Biochemist: Which surface of the ribonuclease VapC from Balneolaceae does this nanobody cover?

The target sequence is: MKLLLDTNIVIYFLNGDKRLLSLLDGMEVHLSFITELELLSYPDISDQERVGIEAFLKDSMIHNISREIKEKTIELRKAHKLKLPDCIIAATAILENISLFSADKAFNRVEELSFIDFEV

The starting nanobody is: QVQLVESGGGLVQPGGSLRLSCAASGFIFSLMAFGWYRQAPGKQRELVARFLSDGGTEYADSVKGRFTISGDNAKNTVYLQMNSLKPEDTAVYYCNARPRSLSSSSRGPPYWGQGTQVTVSS

The two are predicted to dock like this:
């Protein structure tokens, strides 16, 4: 079973949220490259913290940018009041035909998107 | 398990000082943005002080110059130093934590602590 996570879900998971630990067990985790960039860009992350992040990323299927993702992102940005990184994440989920798991209810507006809501 | 536990509240005279602590067990501290909020009886919860995703800080106007937020990553603890306390600072003080967004990504909803009472009275 495949699930695409936004960056916030990954952060909750890495912080040991037991609901996410249970729910994601046995799932094939998919990420946008934008999530990889955000997780590795924290300027004050410790070496120990970075090792944990990198281990998670290594176990994930990371989707890089493509022409198709760029085009879908532009379409979603024009059609919805989503921030640009969120449009990239949604575009990736739509094009890969994978459900997006997120706590951001704004994704409910994207009809093309299979959206699964996480209540924090 | 994600847990936030506030401590350090109590009764203090006007002009006094208190230091609140928020212990954040189970967190990757650097991935979270922490803040302090307060709620007086009959009022809505309001911001007191918080870390911004870029590393800066934000304070309510009513506490600027008197309160300081700080953190200790080694202890996974966030502090609120409260000086020159006034009776209007009386409230339950809450710590929260939410994912630290570095870009235009939406902020995730926060985890909340249980709160600690601060009472400023003669």
């Amino acid at each position: 079973m495949k699930l695409l996570l936004d960056t916030n879900i990954v952060i909750y998971f890495l912080n040991g949220d037991k609901r996410l630990l249970s729910l994601l067990d046995g799932m094939e985790v998919h990420l946008s490259f934008i999530t990889e960039l955000e997780l590795l860009s924290y300027p004050d992350i410790s070496d120990q913290e970075r090792v944990g992040i990198e281990a998670f990323l290594k176990d994930s299927m990371i989707h890089n940018i493509s022409r198709e993702i760029k085009e879908k992102t532009i379409e979603l940005r024009k059609a919805h009041k989503l921030k640009l990184p969120d449009c990239i994440i949604a575009a990736t989920a739509i094009l890969e035909n994978i459900s997006l798991f997120s706590a951001d209810k704004a994704f409910n507006r994207v009809e093309e998107l299979s959206f699964i809501d996480f209540e924090v | 398990q994600v847990q936030l536990v506030e401590s350090g509240g109590g009764l203090v005279q006007p002009g006094g000082s208190l230091r609140l602590s928020c212990a954040a067990s189970g967190f990757i501290f650097s991935l979270m943005a922490f803040g302090w909020y307060r709620q007086a009886p009959g009022k809505q919860r309001e911001l007191v002080a918080r870390f911004l995703s870029d590393g800066g800080t934000e304070y309510a106007d009513s506490v600027k110059g008197r309160f300081t937020i700080s953190g200790d990553n080694a202890k996974n603890t966030v502090y609120l130093q409260m000086n020159s306390l006034k009776p209007e600072d009386t409230a339950v003080y809450y710590c929260n934590a939410r994912p630290r967004s570095l870009s235009s990504s939406s902020r995730g909803p926060p985890y909340w602590g249980q709160g600690t009472q601060v009472t400023v009275s003669s």

Structural biologist: A mostly helical surface. Numbering each chain sequentially, the nanobody's CDR1 lies against target I11, L14, N15, E49 and I53, while CDR3 runs past target Y12 and Y42 toward the acidic E38 and D104. All structures and outcomes here come from prediction, not measurement, so real binding may differ.

Biochemist: Starting in the nanobody's CDR3, what do R107→S and P110→G do?

Structural biologist: The variant ranks about level with the start, which remains the parent sequence, meaning the best so far. Both positions go from grazing the target to backbone hydrogen bonds with its Y12, but packing on target N15 and V120 is lost elsewhere, perhaps cancelling the gain.

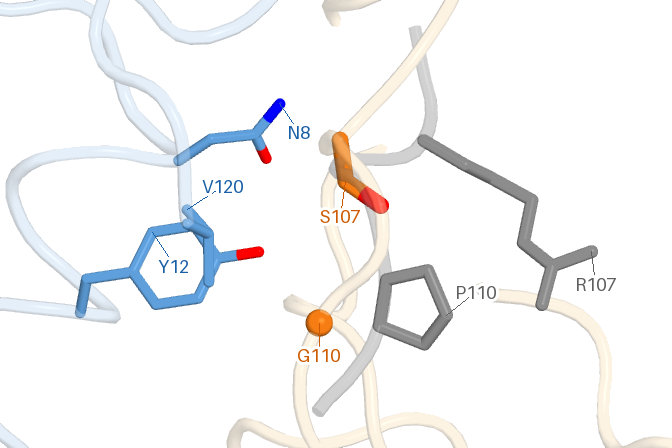
R107→S and P110→G near target N8, Y12 and V120, with old side chains gray, new ones orange and target residues blue. Each close-up shows one of several predicted models, with close polar atoms joined by dashes; only those that persist from model to model count as bonds in the text.

Biochemist: What about G26→Q in CDR1, with S101→H and R107→K in CDR3?

Structural biologist: That ranks higher and becomes the parent sequence. S101 only brushes target E38, whereas histidine is long enough to hydrogen-bond to it and pack on T7. Positions 26 and 107 stay marginal, so H101 is the likeliest contributor, though it is not tested alone.

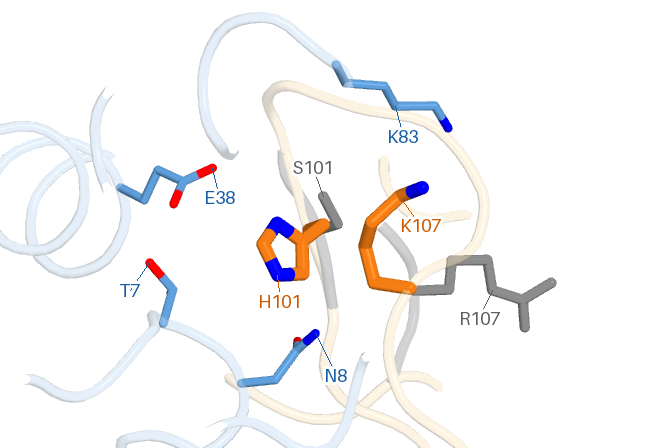
S101→H and R107→K beside target T7, N8, E38 and K83.

Biochemist: And I28→F with S103→E?

Structural biologist: This is a better predicted binder, and both swaps carry forward. F28 keeps isoleucine's contacts with target L14, N15 and E49 and also reaches G52 and I53, plausibly covering more nonpolar surface. Position 103 trades a hydrogen bond to target E38 for packing on P85.

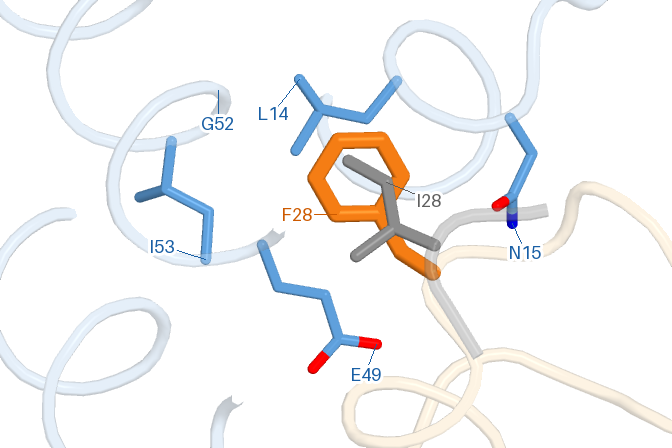
I28→F among target L14, N15, E49, G52 and I53.

Biochemist: Suppose L31→F comes with the reversal E103→S.

Structural biologist: The variant ranks far lower. Leucine sits against target I11, Y42 and I53; phenylalanine adds I45 and E49, and S103 regains E38. However, the nanobody's F28 and S30 lose hydrogen bonds to target N15 and D44, so the ring may be displacing CDR1.

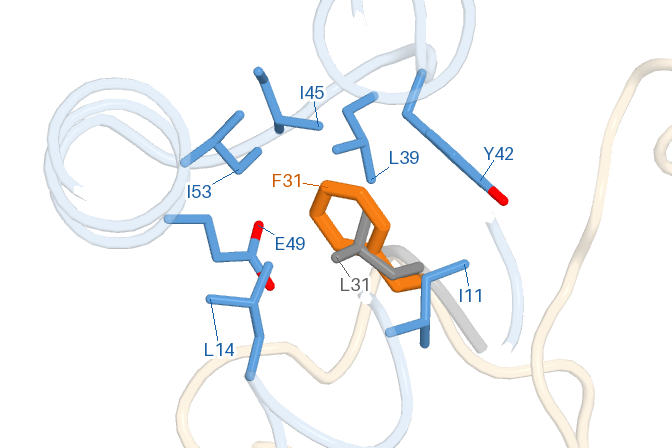
L31→F with target I11, Y42, I45, E49 and I53.

Biochemist: How do S106→K and Y111→K fare in CDR3?

Structural biologist: They are far inferior by the score. K106 replaces a glancing serine and forms salt bridges with target D6, D86 and D104. K111 packs on target Y12, as tyrosine does, and pairs with D17, but sits near the positive R19. That repulsion or the shifted pose may outweigh the new bridges.

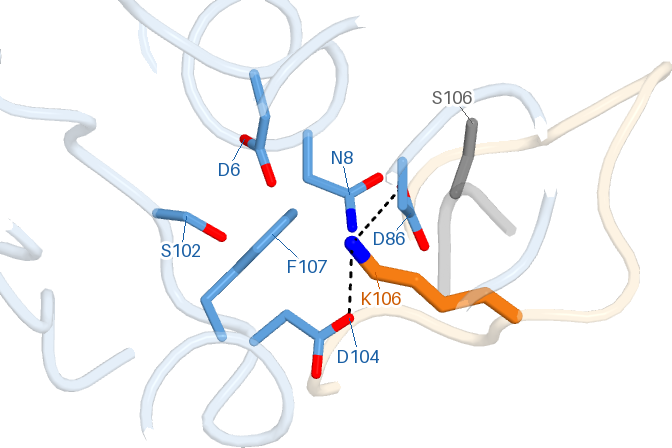
S106→K near target D6, D86 and D104, with the old binder laid onto the new pose.

Biochemist: What happens with F29→W and S105→I?

Structural biologist: They give a poorer predicted binder. Position 29 keeps its backbone hydrogen bond to target E49. S105 hydrogen-bonds to target D86 and D104, which isoleucine's side chain cannot do, and I105 packs on T7, E38 and Y42 instead. Losing those polar contacts may be the cost.

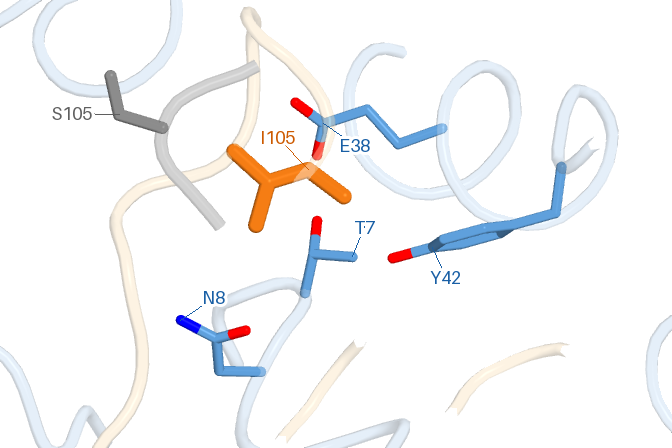
S105→I by target T7, E38 and Y42, with the old binder overlaid on the new pose.

Biochemist: Then S30→G together with Y111→F?

Structural biologist: That pair ranks much lower. S30 hydrogen-bonds to target E49 and the backbone of D44, and packs on I45; glycine retains only a backbone bond to E49. F111 still rests on target Y12, so I suspect the missing serine, although both swaps remove a hydroxyl.

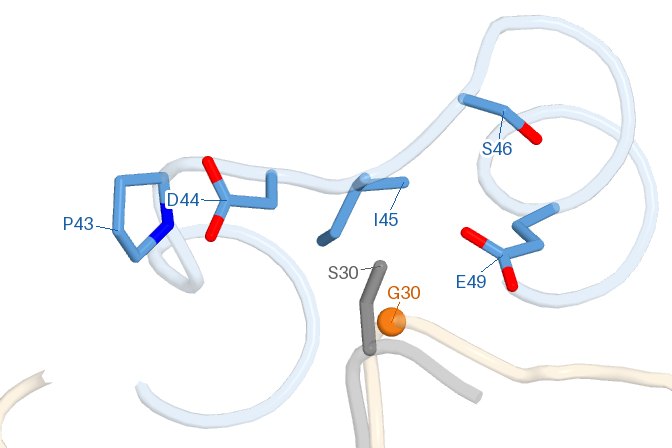
S30→G beside target D44, I45 and E49.

Biochemist: How does L31→M do alongside S106→V?

Structural biologist: It is inferior by the score. Methionine keeps leucine's partners and adds target L14, while V106, like serine, hardly meets the target. The neighbouring S30 loses its hold on target D44 and I45, suggesting that the longer side chain unsettles the loop.

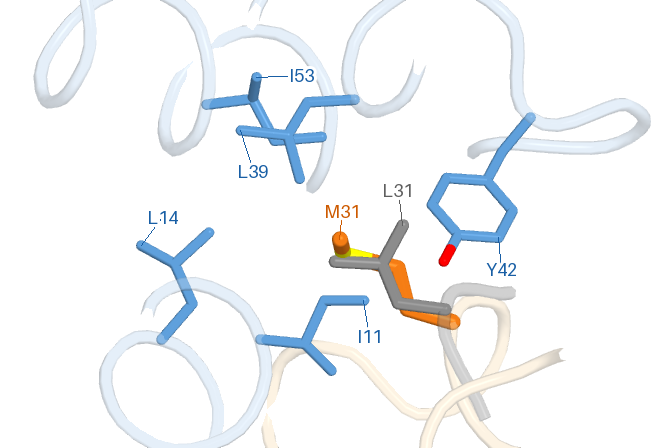
L31→M among target I11, L14, Y42 and I53.

Biochemist: What of L102→S, S105→E and S106→H, all in CDR3?

Structural biologist: The result ranks lower. Position 102 gives up packing on target Y42, position 105 loses its hydrogen bonds to D86 and D104, and H106 merely skims D104. Neither S102 nor E105 finds a lasting partner, and the glutamate may be repelled by those aspartates.

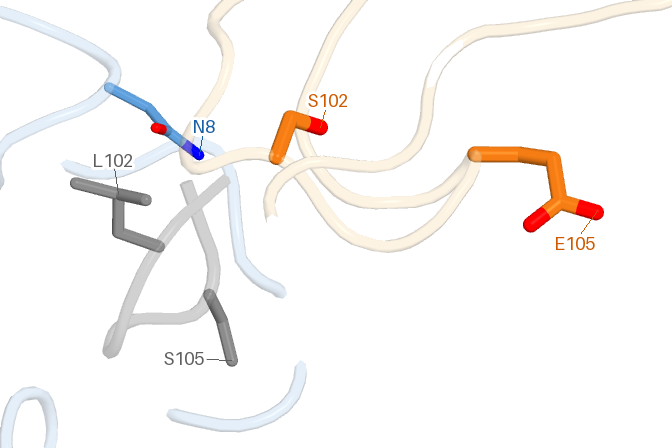
L102→S and S105→E with target N8, the old binder superposed on the new pose.

Biochemist: And L31→F paired with S106→T?

Structural biologist: It is a much poorer predicted binder. F31 adds target I45 to leucine's contacts, T106 loses even serine's light touch, and the nanobody's L102 comes off target Y42. Two large drops with different partner swaps suggest that phenylalanine is too bulky at 31.

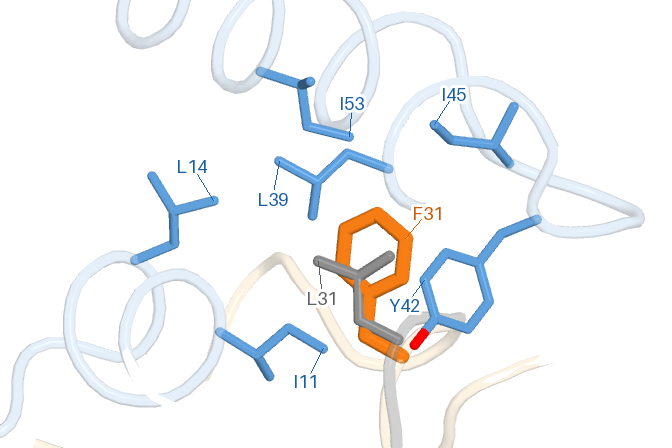
L31→F against target I11, Y42, I45 and I53.

Biochemist: Within CDR1, how about F28→W and L31→I?

Structural biologist: The variant is inferior by the score. Tryptophan keeps phenylalanine's contacts, packs on target N15 and hydrogen-bonds to the backbone of L14. I31 gains target L14 but loses I53. Between them, F29 and S30 lose their backbone bonds to target E49, so either new shape may distort the loop.

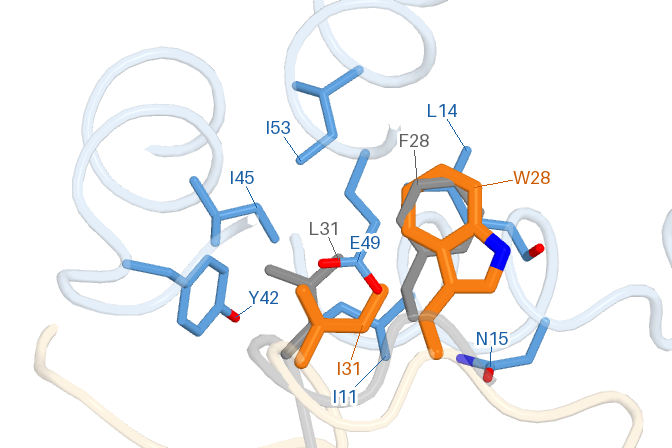
F28→W and L31→I near target I11, L14, N15, E49 and I53.

Biochemist: What comes of F28→T with E103→S?

Structural biologist: A lower rank. Threonine retains target N15 and E49 but loses L14, G52 and I53, while S103 leaves P85 without settling elsewhere. This fits a need for a large nonpolar group at 28, though the two losses cannot be separated.

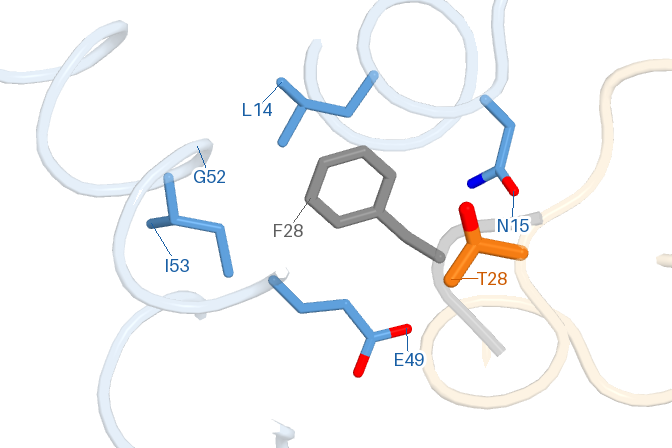
F28→T with target L14, N15, E49, G52 and I53.

Biochemist: Where do Q26→G and L102→R leave things?

Structural biologist: They are superior by the score, giving a new parent sequence. Position 26 scarcely touches target N15 either way. Leucine at 102 packs on target Y42, whereas arginine forms salt bridges with D6, E38 and D86 and packs on E38 and P85. Its long reach and spread-out positive charge suit this acidic cluster and probably explain the gain.

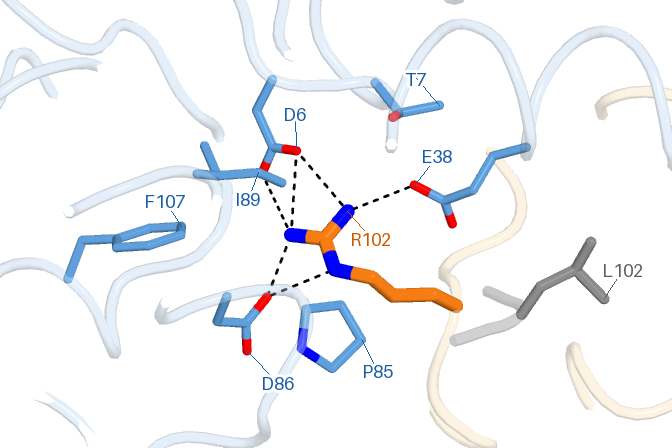
L102→R among target D6, E38, P85 and D86.

Biochemist: From there, what about E103→W and P109→Y?

Structural biologist: That variant ranks far lower. W103 leaves target K83 for L37, E38 and P85, and the adjacent R102 loses its bridges to D6 and D86. Y109 keeps proline's backbone bond to target Y12 and its contact with V120, but no longer packs on Y12 or F118. Either disruption could matter.

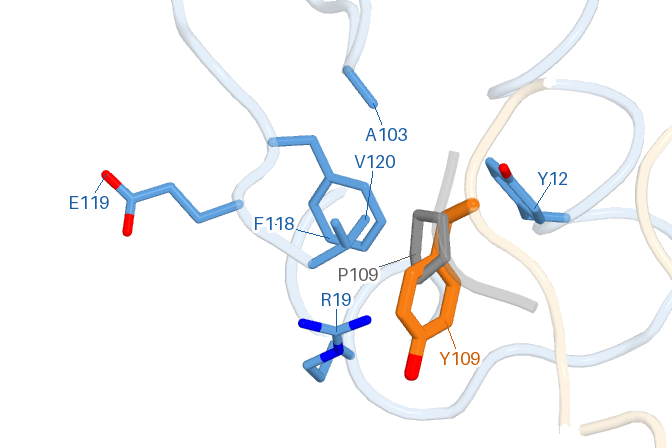
P109→Y near target Y12, F118 and V120.

Biochemist: And F29→N with E103→F?

Structural biologist: Predicted binding is much poorer. N29 preserves the backbone bond to target E49. F103 moves from target K83 onto E38 and P85, and R102 loses its bridges to D6 and E38. Both aromatics at 103 thus seem to compete with the arginine for space.

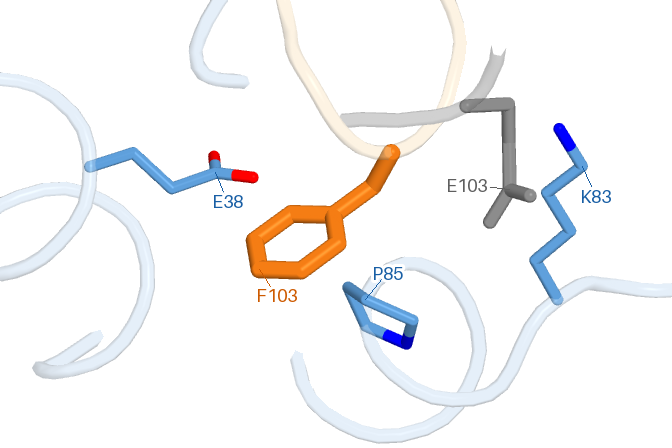
E103→F beside target E38, K83 and P85.

Biochemist: How does the combination S30→Q, K107→R and P109→F compare?

Structural biologist: It ranks lower. K107 packs on target D104, and arginine adds salt bridges there and to D86; F109 adds target E119 to proline's contacts. Q30 packs on target D44, I45 and E49 but lacks serine's side-chain hydrogen bonds, which may outweigh those additions.

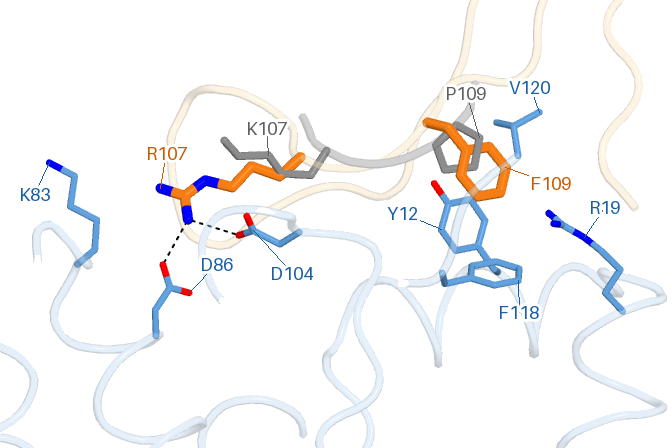
P109→F and K107→R with target Y12, D86, D104, F118 and V120.

Biochemist: What do G56→S in CDR2 and E103→D do?

Structural biologist: The variant ranks higher, and both swaps are kept. Position 56 has no persistent target contact before or after. D103, like glutamate, packs on target K83 and lies near the similarly charged D86. The contacts do not explain the improvement.

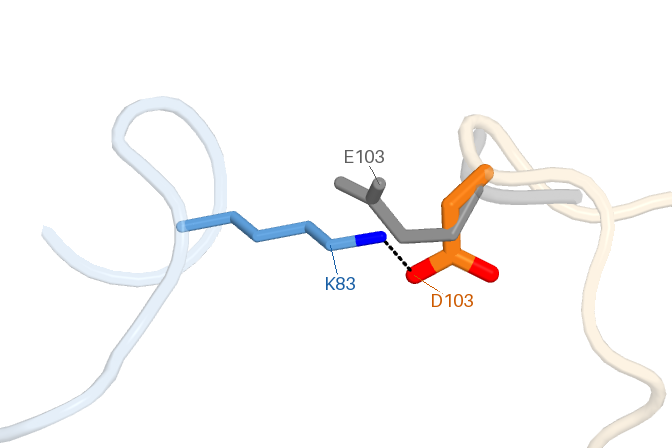
E103→D next to target K83.

Biochemist: Which design is best overall?

Structural biologist: That last variant, which ranks far above the start and has a confidently predicted interface. Its net swaps are I28→F, G56→S, S101→H, L102→R, S103→D and R107→K.

Its sequence is: QVQLVESGGGLVQPGGSLRLSCAASGFFFSLMAFGWYRQAPGKQRELVARFLSDGSTEYADSVKGRFTISGDNAKNTVYLQMNSLKPEDTAVYYCNARPRHRDSSSKGPPYWGQGTQVTVSS

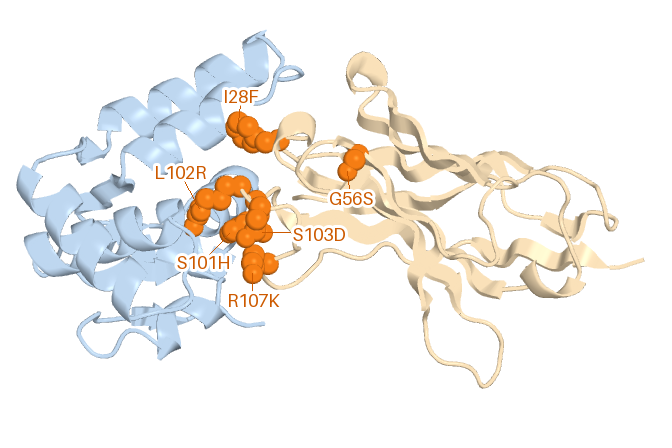
The final complex, with the target pale blue, the binder pale orange and side chains that differ from the start as orange spheres.

Biochemist: So what does this target want from a binder?

Structural biologist: Since the swaps come in groups, single-position preferences are inferences. In CDR1, the predictions favor phenylalanine at 28 over target L14, G52 and I53, a small hydrogen-bonding serine at 30 for D44 and E49, and leucine at 31 against I11, Y42 and I53.

In CDR3, they favor arginine at 102 in the target's D6, E38 and D86 cluster, with aspartate at 103 beside K83. The nanobody's P99, P109 and Y111 pack around target Y12, its R100 pairs with D44, and its K107 rests on D104.

They disfavor aromatics at 31 or 103, shrinking 28, removing the serine at 30, and isoleucine or glutamate at 105. Above all, they favor preserving CDR1's hydrogen bonds and R102's salt bridges over adding contacts that disturb them.